Tuning a minibinder against a clostridial C51 peptidase domain

The target is a peptidase C51 domain-containing protein from Clostridia, and the sequence used here may be just one domain of it. The binding site spans helices and loops, with a mix of oily, polar and charged side chains.

Target sequence: MCTRIKLAEIAKTEALRPFHGTLLNEESNIQPIVHLFPRWSVEKADRNWCAGFVYYCCMRAGFLFPYSPAECVSCSLAGCGGWEDFAIGDKRIEYHVGNDEKFIPESGDIVLYDRVFINLEHDHIGIVIENKTNTIIVAEGNTFNDNISRILERNKDEHIRAYIRIPNHFSYYQES

Starting binder, 70 residues: RRRRKGGEGLTERELQEVSPKFNLLLLSNDIEISDDIHDAIEDFREAIRDDYTPEEMMEILEEIAEELKQ

A model of the two together, with the target as the first chain:
């Protein structure tokens, strides 16, 4: 069954594969991520696949939901804004603002970032592997806009826009 | 096998149920395809979506996945 613990395990493994888009003298291996979305390609996705990586890991962990849930009004889940739309719009999913001191992030939570790349709102996203006192360990696609996946330690600071928590055994298609 | 014709093809919601299942089938079998093949499968799926139920579409896509293993 799909759980956040399994999501974290998948994210850790897949980030360390690593995935990379087009690099000098090396062909991309992000097709499994990109092809989850209609009419996307490595060329179009290069340096833009951080949200796609998160969706890919969710699918691998057994979380079955569409690439563009009905709640996604801004863009599909290939975009960070789509993840925010989804989490805010589906009441079964928890959305916790980044400065909520009462919220304790856990392995398998999704972290949404502000202004990590080019001073844009919700411009990056990752999967929490481990919560620490002042940092989180995060699995990410397209880390630092370098077109490669990594696991890294990030500060708990103003760049964390929100945490998104998908409930264990989430079933999108099942009515409530 | 029953087939639908005319205005009762897959809705967008039904296509969004079928597509993740097919994608997961490819992933679980370690099938990696080129962008060109991905686009061709999408063109094919769009071309026939009006003719089949979600279950029939999934059967067709499973046959495609089997051929891609070769």
């Amino acid at each position: 069954m799909c759980t956040r613990i399994k999501l974290a395990e998948i994210a850790k493994t897949e980030a360390l594969r690593p995935f990379h888009g087009t690099l000098l003298n090396e062909e991309s291996n992000i097709q499994p991520i990109v092809h989850l979305f209609p009419r996307w390609s490595v060329e179009k996705a290069d340096r833009n696949w951080c949200a796609g990586f998160v969706y890919y890991c969710c699918m691998r962990a057994g979380f079955l939901f569409p690439y563009s849930p009905a709640e996604c009004v801004s863009c599909s889940l290939a975009g960070c804004g789509g993840w925010e739309d989804f989490a805010i719009g589906d009441k079964r999913i928890e959305y916790h603002v980044g400065n909520d001191e009462k919220f304790i992030p856990e392995s398998g939570d999704i972290v949404l970032y502000d202004r990590v790349f080019i001073n844009l709102e919700h411009d990056h996203i990752g999967i929490v592997i481990e919560n620490k006192t002042n940092t989180i360990i995060v699995a990410e696609g397209n880390t630092f806009n370098d077109n490669i996946s990594r696991i890294l330690e990030r500060n708990k600071d103003e760049h964390i826009r929100a945490y998104i928590r998908i409930p264990n055994h989430f079933s999108y298609y099942q009515e409530s | 096998r029953r087939r639908r014709k005319g205005g009762e093809g897959l809705t967008e919601r039904e296509l969004q149920e079928v597509s993740p299942k097919f994608n997961l089938l490819l992933l679980s079998n370690d099938i990696e395809i080129s962008d060109d093949i991905h686009d061709a499968i999408e063109d094919f799926r769009e071309a026939i979506r009006d003719d089949y139920t979600p279950e029939e579409m999934m059967e067709i896509l499973e046959e495609i996945a089997e051929e891609l293993k070769q």

Structures and binding changes alike are a computer model's predictions, not laboratory observations. Every swap is in the binder, and each mutant is built on the running best and compared with it.

The first mutant is Asn23Gln. In the binder's first helix, Asn23 rests against the target's Leu36 and hydrogen-bonds to its backbone. The swap is expected to hurt, and the starting design stays. The model cannot place the mutant reliably; perhaps the extra carbon upsets that hydrogen bond in this setting.

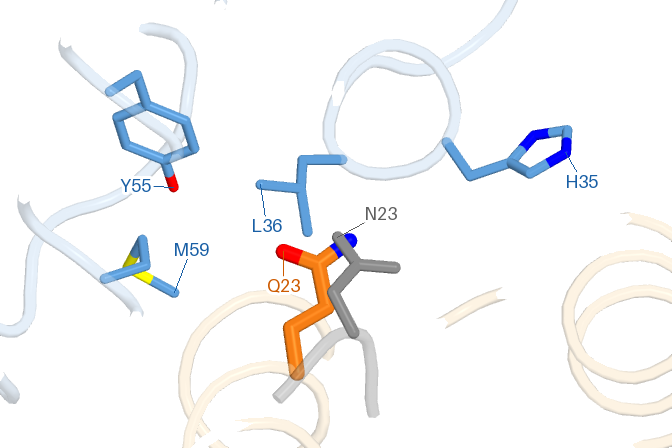
Asn23Gln near the target's His35 and Leu36, with the old side chain gray, the new one orange and target residues blue. Dashes in these pictures mark polar contacts in a single prediction; the text follows the consensus of the predictions, so the two can differ.

Next come Gln16Phe, Pro20Val and Asp36Glu together. Gln16 touches the target's Pro66, Tyr67 and Ser68, with hydrogen bonds to Ser68 and Tyr173. Pro20 touches the target's Met59, while Asp36, in the second helix, has no steady partner. The mutant is predicted to bind better and becomes the running best. Phe16 lies against the target's Phe65 and Pro66, Val20 keeps Met59, and Glu36 stays free. Nearby, the binder's Arg13 gains a contact while Glu17, Lys21 and Leu24 each lose one. An aromatic ring plausibly suits this oily patch, and removing proline may steady the helix, but the credit cannot be divided.

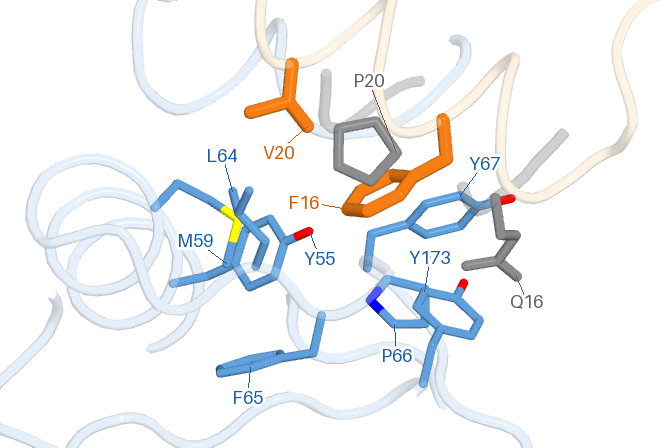
Gln16Phe and Pro20Val near the target's Met59, Phe65 and Pro66.

Asn23Leu replaces an amide that now hydrogen-bonds to the backbone of the target's His35 and still touches Leu36. The predicted effect is strongly negative. No dependable binding arrangement emerges, possibly because leucine puts a purely oily group beside polar backbone atoms.

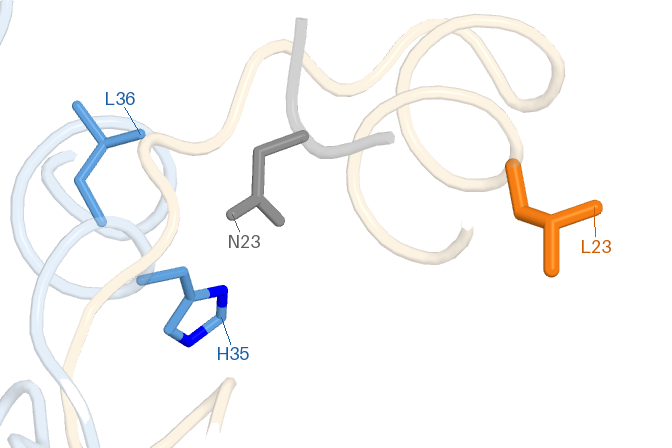
Asn23Leu laid onto the earlier pose, with the target's His35 and Leu36.

Another mutant combines Phe16Tyr, Asp35Gly and Asp43Glu. Phe16 sits on the target's Phe65 and Pro66. Asp35 hydrogen-bonds to the target's His35 and Val42 backbone and touches Ser41, while Asp43 forms a salt bridge with its Arg39. This is expected to be a much weaker binder. Its position on the target is uncertain. Glycine is a reasonable suspect, since it removes a hydrogen-bonding side chain and loosens helices, but the other swaps may contribute.

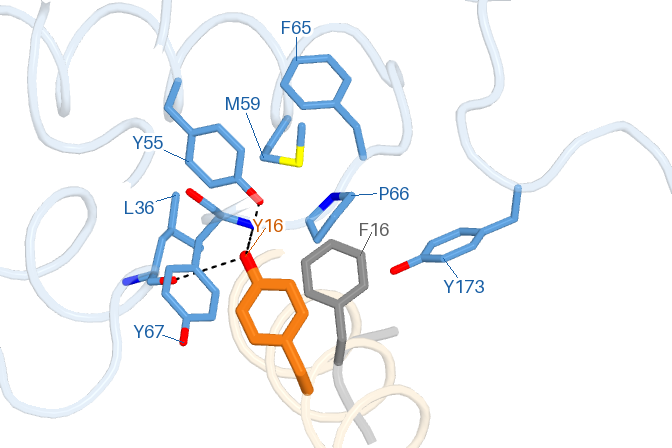
Phe16Tyr near the target's Phe65, Pro66 and Tyr67.

Leu27Met changes a first-helix residue nestled among the target's Pro32, Tyr56 and Arg60. It is predicted to destabilize the complex. Methionine keeps Pro32 and Tyr56 but loses Arg60, suggesting that branched leucine fills this spot better than a flexible, unbranched chain.

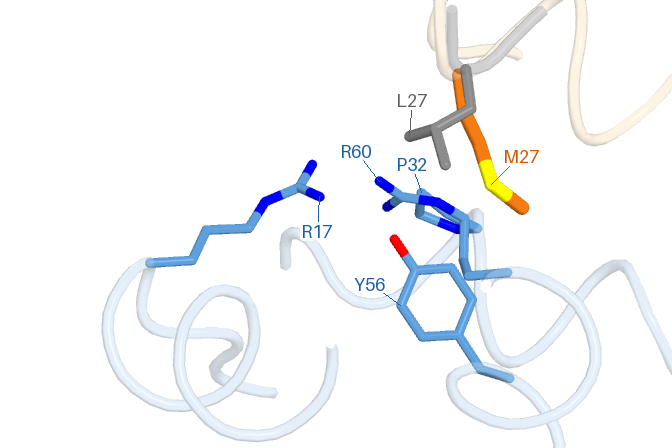
Leu27Met among the target's Pro32, Tyr56 and Arg60.

Phe16Arg, Ser34Asp and Glu42Leu arrive together. Phe16 contacts the target's Phe65 and Pro66, and Ser34, in a loop, grazes its His35. Glu42 touches the target's Pro38 and holds Arg39 through a salt bridge and a hydrogen bond. Predicted binding is essentially unchanged, so the running best stays. The binder shifts: Arg16 meets the target's Tyr67, Asp34 still grazes His35, and Leu42 has no lasting partner. New contacts from the binder's Val20 and Glu17 may offset the losses.

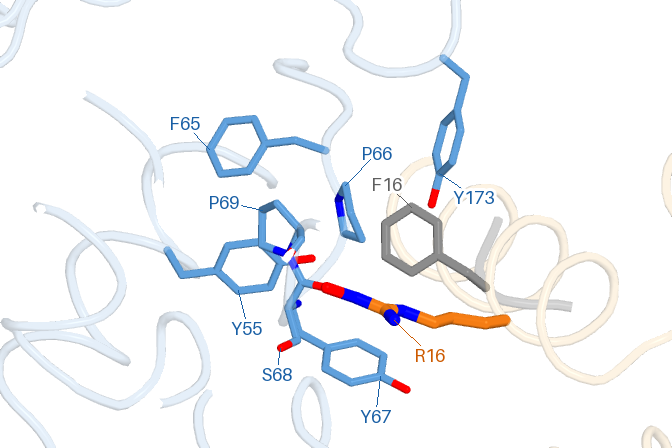
Phe16Arg near the target's Phe65, Pro66 and Tyr67.

The next set is Glu32Leu, Asp35Pro and Asp43Ser. From the loop between the helices, Glu32 hydrogen-bonds to the target's Gln31. Asp35 holds the target's His35, Ser41 and Val42, and Asp43 pairs with its Arg39. The mutant is predicted to bind far worse. The model finds no convincing placement. Removing three acidic contact residues at once probably costs too much, though none can be blamed alone.

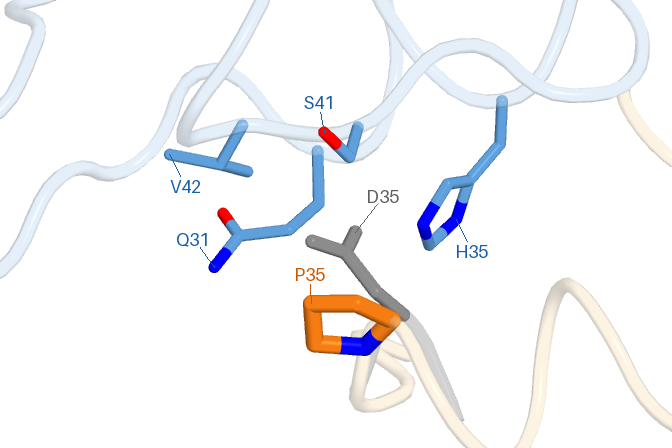
Asp35Pro near the target's His35, Ser41 and Val42.

Asn23Gln returns, now alongside Phe16, Val20 and Glu36, where Asn23 bonds to the target's His35 backbone and touches Leu36. This time it is expected to help, and it joins the running best. Gln23 lies against both residues without that hydrogen bond. Its longer, still polar side chain may fit better once the neighboring helix has changed. The contacts do not fully explain the reversal, but a swap's predicted value evidently depends on its background.

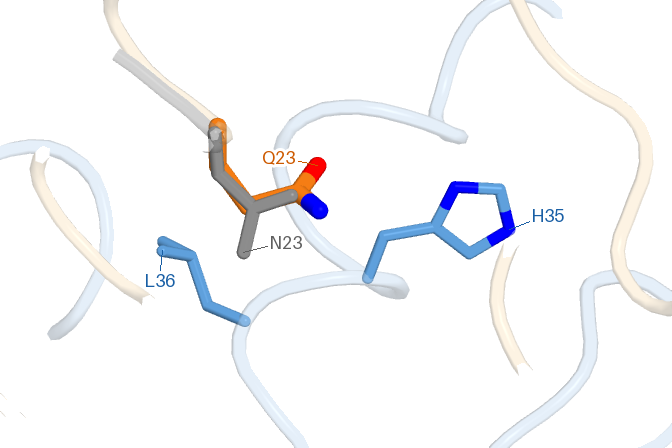
Asn23Gln beside the target's His35 and Leu36.

Leu10Met alters a loop residue with no regular target contact. The predicted effect is neutral, and the swap is not kept. Methionine finds no partner either, as befits a position outside the interface.

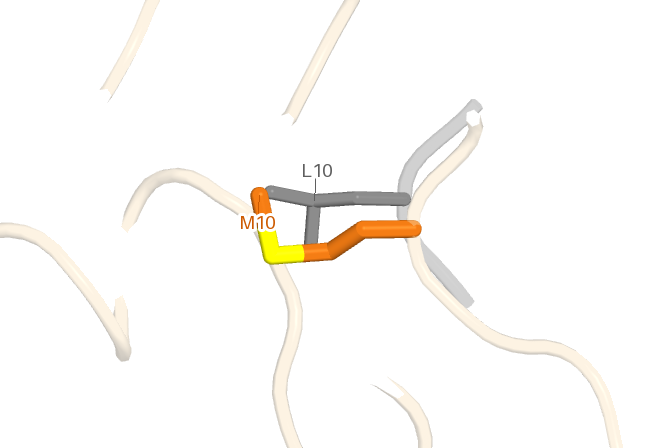
Leu10Met, with no target residue close enough to draw.

Then come Phe16Gln, Ile37Glu and Asp39Asn. Phe16 rests on the target's Phe65 and Pro66, Ile37 has no steady partner, and Asp39 now forms a salt bridge with the target's Arg39. The combination is expected to be a weaker binder. Gln16 returns to the target's Pro66, Tyr67 and Ser68, Glu37 stays free, and Asn39 only brushes Arg39. The binder's Val20, Leu24 and Leu27 each lose a contact, so looser packing and the missing charge could both matter.

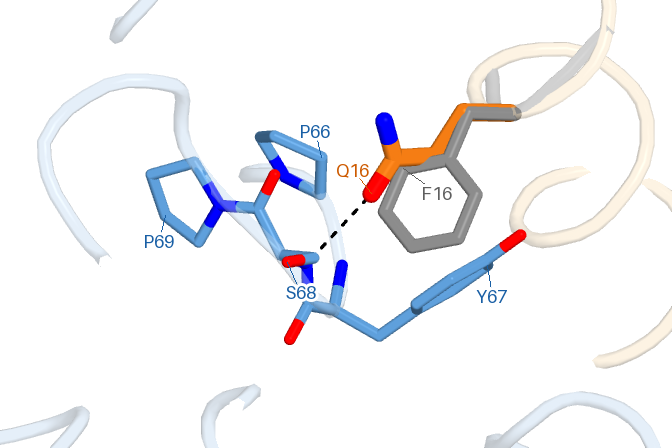
Phe16Gln, with the old binder laid onto the new pose, near the target's Pro66, Tyr67 and Ser68.

Arg13Lys and Ser19Thr are paired with Asp39Asn. Arg13 leans on the target's Tyr173, Ser19 has no lasting contact, and Asp39 pairs with the target's Arg39. These swaps are predicted to destabilize the complex severely. No trustworthy pose results. Losing arginine's flat tip beside the tyrosine, or the acid beside Arg39, might be responsible.

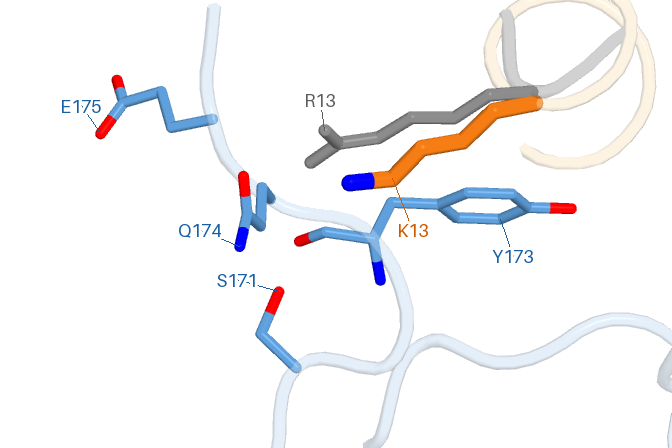
Arg13Lys laid onto the earlier pose, near the target's Tyr173.

Glu42Val changes a second-helix residue that by now touches only the target's Pro38, without its earlier salt bridge. It is predicted to stabilize the complex and is carried forward. Valine contacts both Pro38 and Arg39, and the binder's Val20, Asp35 and His38 each gain an interaction. A compact oily side chain may let the helix settle closer than the longer glutamate does.

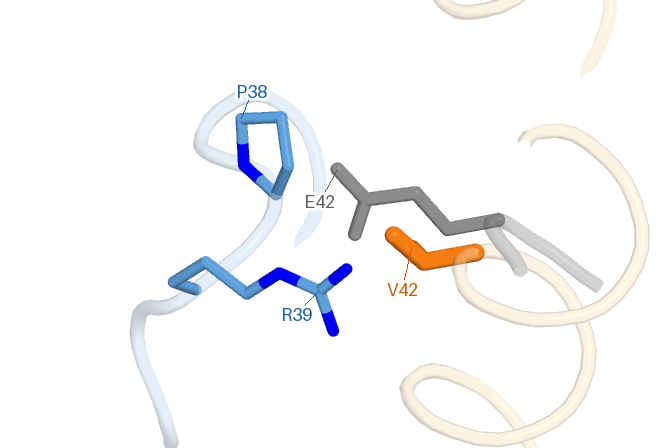
Glu42Val beside the target's Pro38 and Arg39.

Asp35Glu lengthens the acid that hydrogen-bonds to the target's His35 and Val42 backbone and touches Ser41 and Val42. The swap is expected to hurt badly. Glutamate keeps His35 and Ser41 but loses the target's Val42 altogether. The charge is the same, so this spot seems to need aspartate's exact reach.

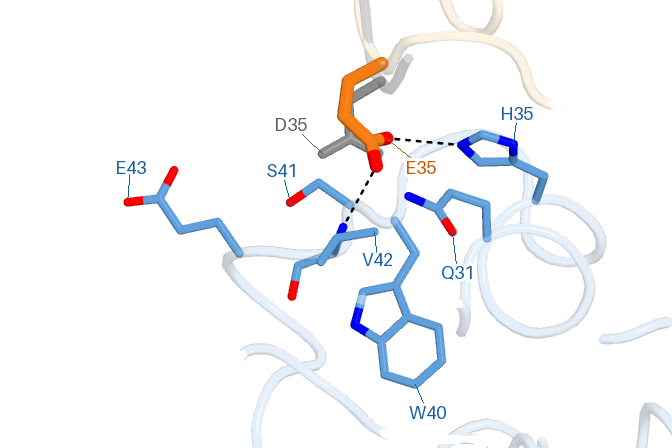
Asp35Glu among the target's His35, Ser41 and Val42.

Glu17Lys reverses the charge of a first-helix residue touching the target's Leu64. The mutant is predicted to bind much worse. The model cannot settle on a pose, and a leucine contact does not explain why. Added positive charge near the binder's own Arg13 and Lys21 is one possibility.

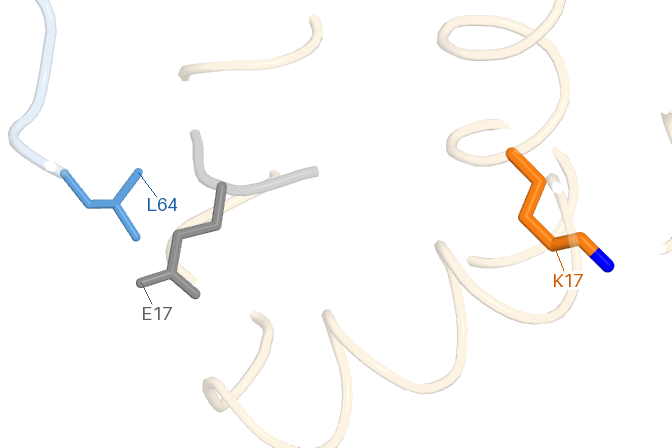
Glu17Lys laid onto the earlier pose, with the target's Leu64.

Leu27Tyr puts a ring where leucine meets the target's Pro32, Tyr56 and Arg60. The predicted effect is negative. Tyrosine hydrogen-bonds to the target's Glu14 and Arg60 and keeps Pro32, but loses Tyr56. As with methionine, one of three packing partners goes, and the new bonds apparently do not compensate.

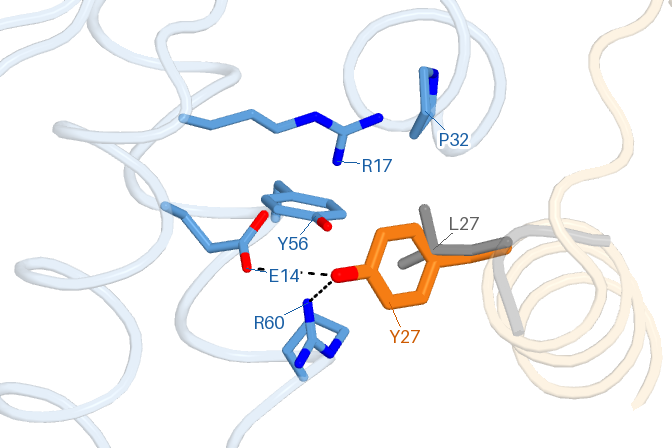
Leu27Tyr near the target's Glu14, Pro32, Tyr56 and Arg60.

Arg13Lys, Leu24Phe and Val42Glu form another trio. Arg13 touches the target's Tyr173, Leu24 its Arg60, and Val42 its Pro38 and Arg39. This is expected to be a far weaker binder. The pose moves, leaving Lys13 and Glu42 without steady partners, while Phe24 lies along the target's Met59, Gly62, Phe63 and Leu64. The binder's Phe16 loses Leu64 and Phe65. The bulky new ring may displace the helix, though undoing the valine swap probably costs something too.

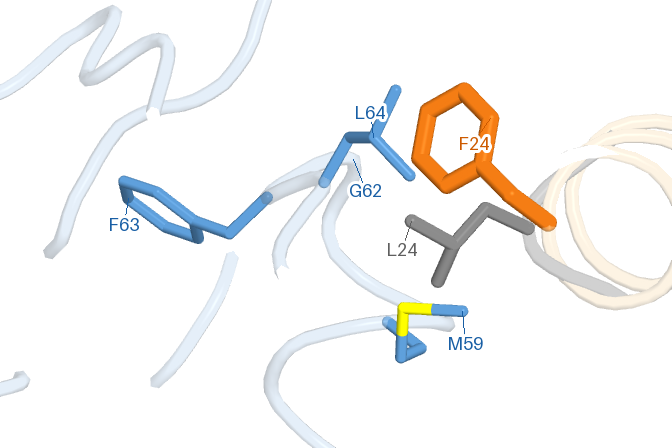
Leu24Phe, with the old binder laid onto the new pose, near the target's Met59, Phe63 and Leu64.

The best design overall carries Gln16Phe, Pro20Val, Asn23Gln, Asp36Glu and Glu42Val. It is predicted to bind far better than the start, with a confidently modelled interface.

Final sequence: RRRRKGGEGLTERELFEVSVKFQLLLLSNDIEISDEIHDAIVDFREAIRDDYTPEEMMEILEEIAEELKQ

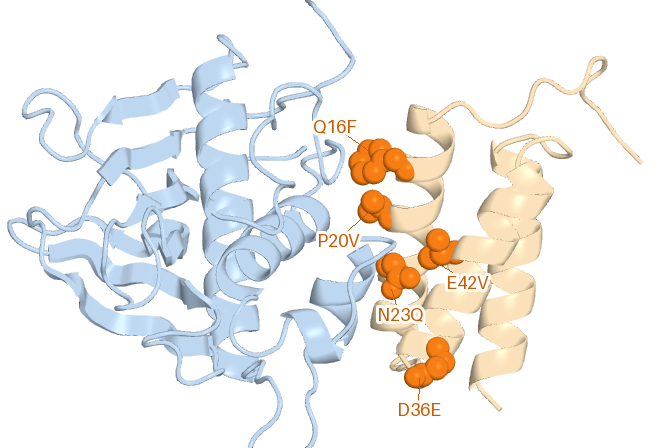
The final complex, with the target pale blue, the binder pale orange and side chains that differ from the start as orange spheres.

On the binder's first helix, the predictions favor a mostly oily face. Phe16 covers the target's Leu64, Phe65, Pro66 and Tyr173, and Val20 meets its Leu36 and Met59, although these swaps were introduced together. Position 27 prefers leucine to methionine or tyrosine for reaching the target's Pro32, Tyr56 and Arg60 at once. With Phe16 and Val20 present, position 23 does best with glutamine beside the target's His35 and Leu36.

On the second helix, they favor a short acid at 35, bonding to the target's His35 and Val42 backbone, and compact valine at 42 against its Pro38 and Arg39. The binder's Arg13, Leu24, Glu32 and Asp43 also make contacts and look worth keeping, though each was changed only in combination. The clearest things to avoid, by these predictions, are a longer acid at 35, leucine at 23 and lysine at 17.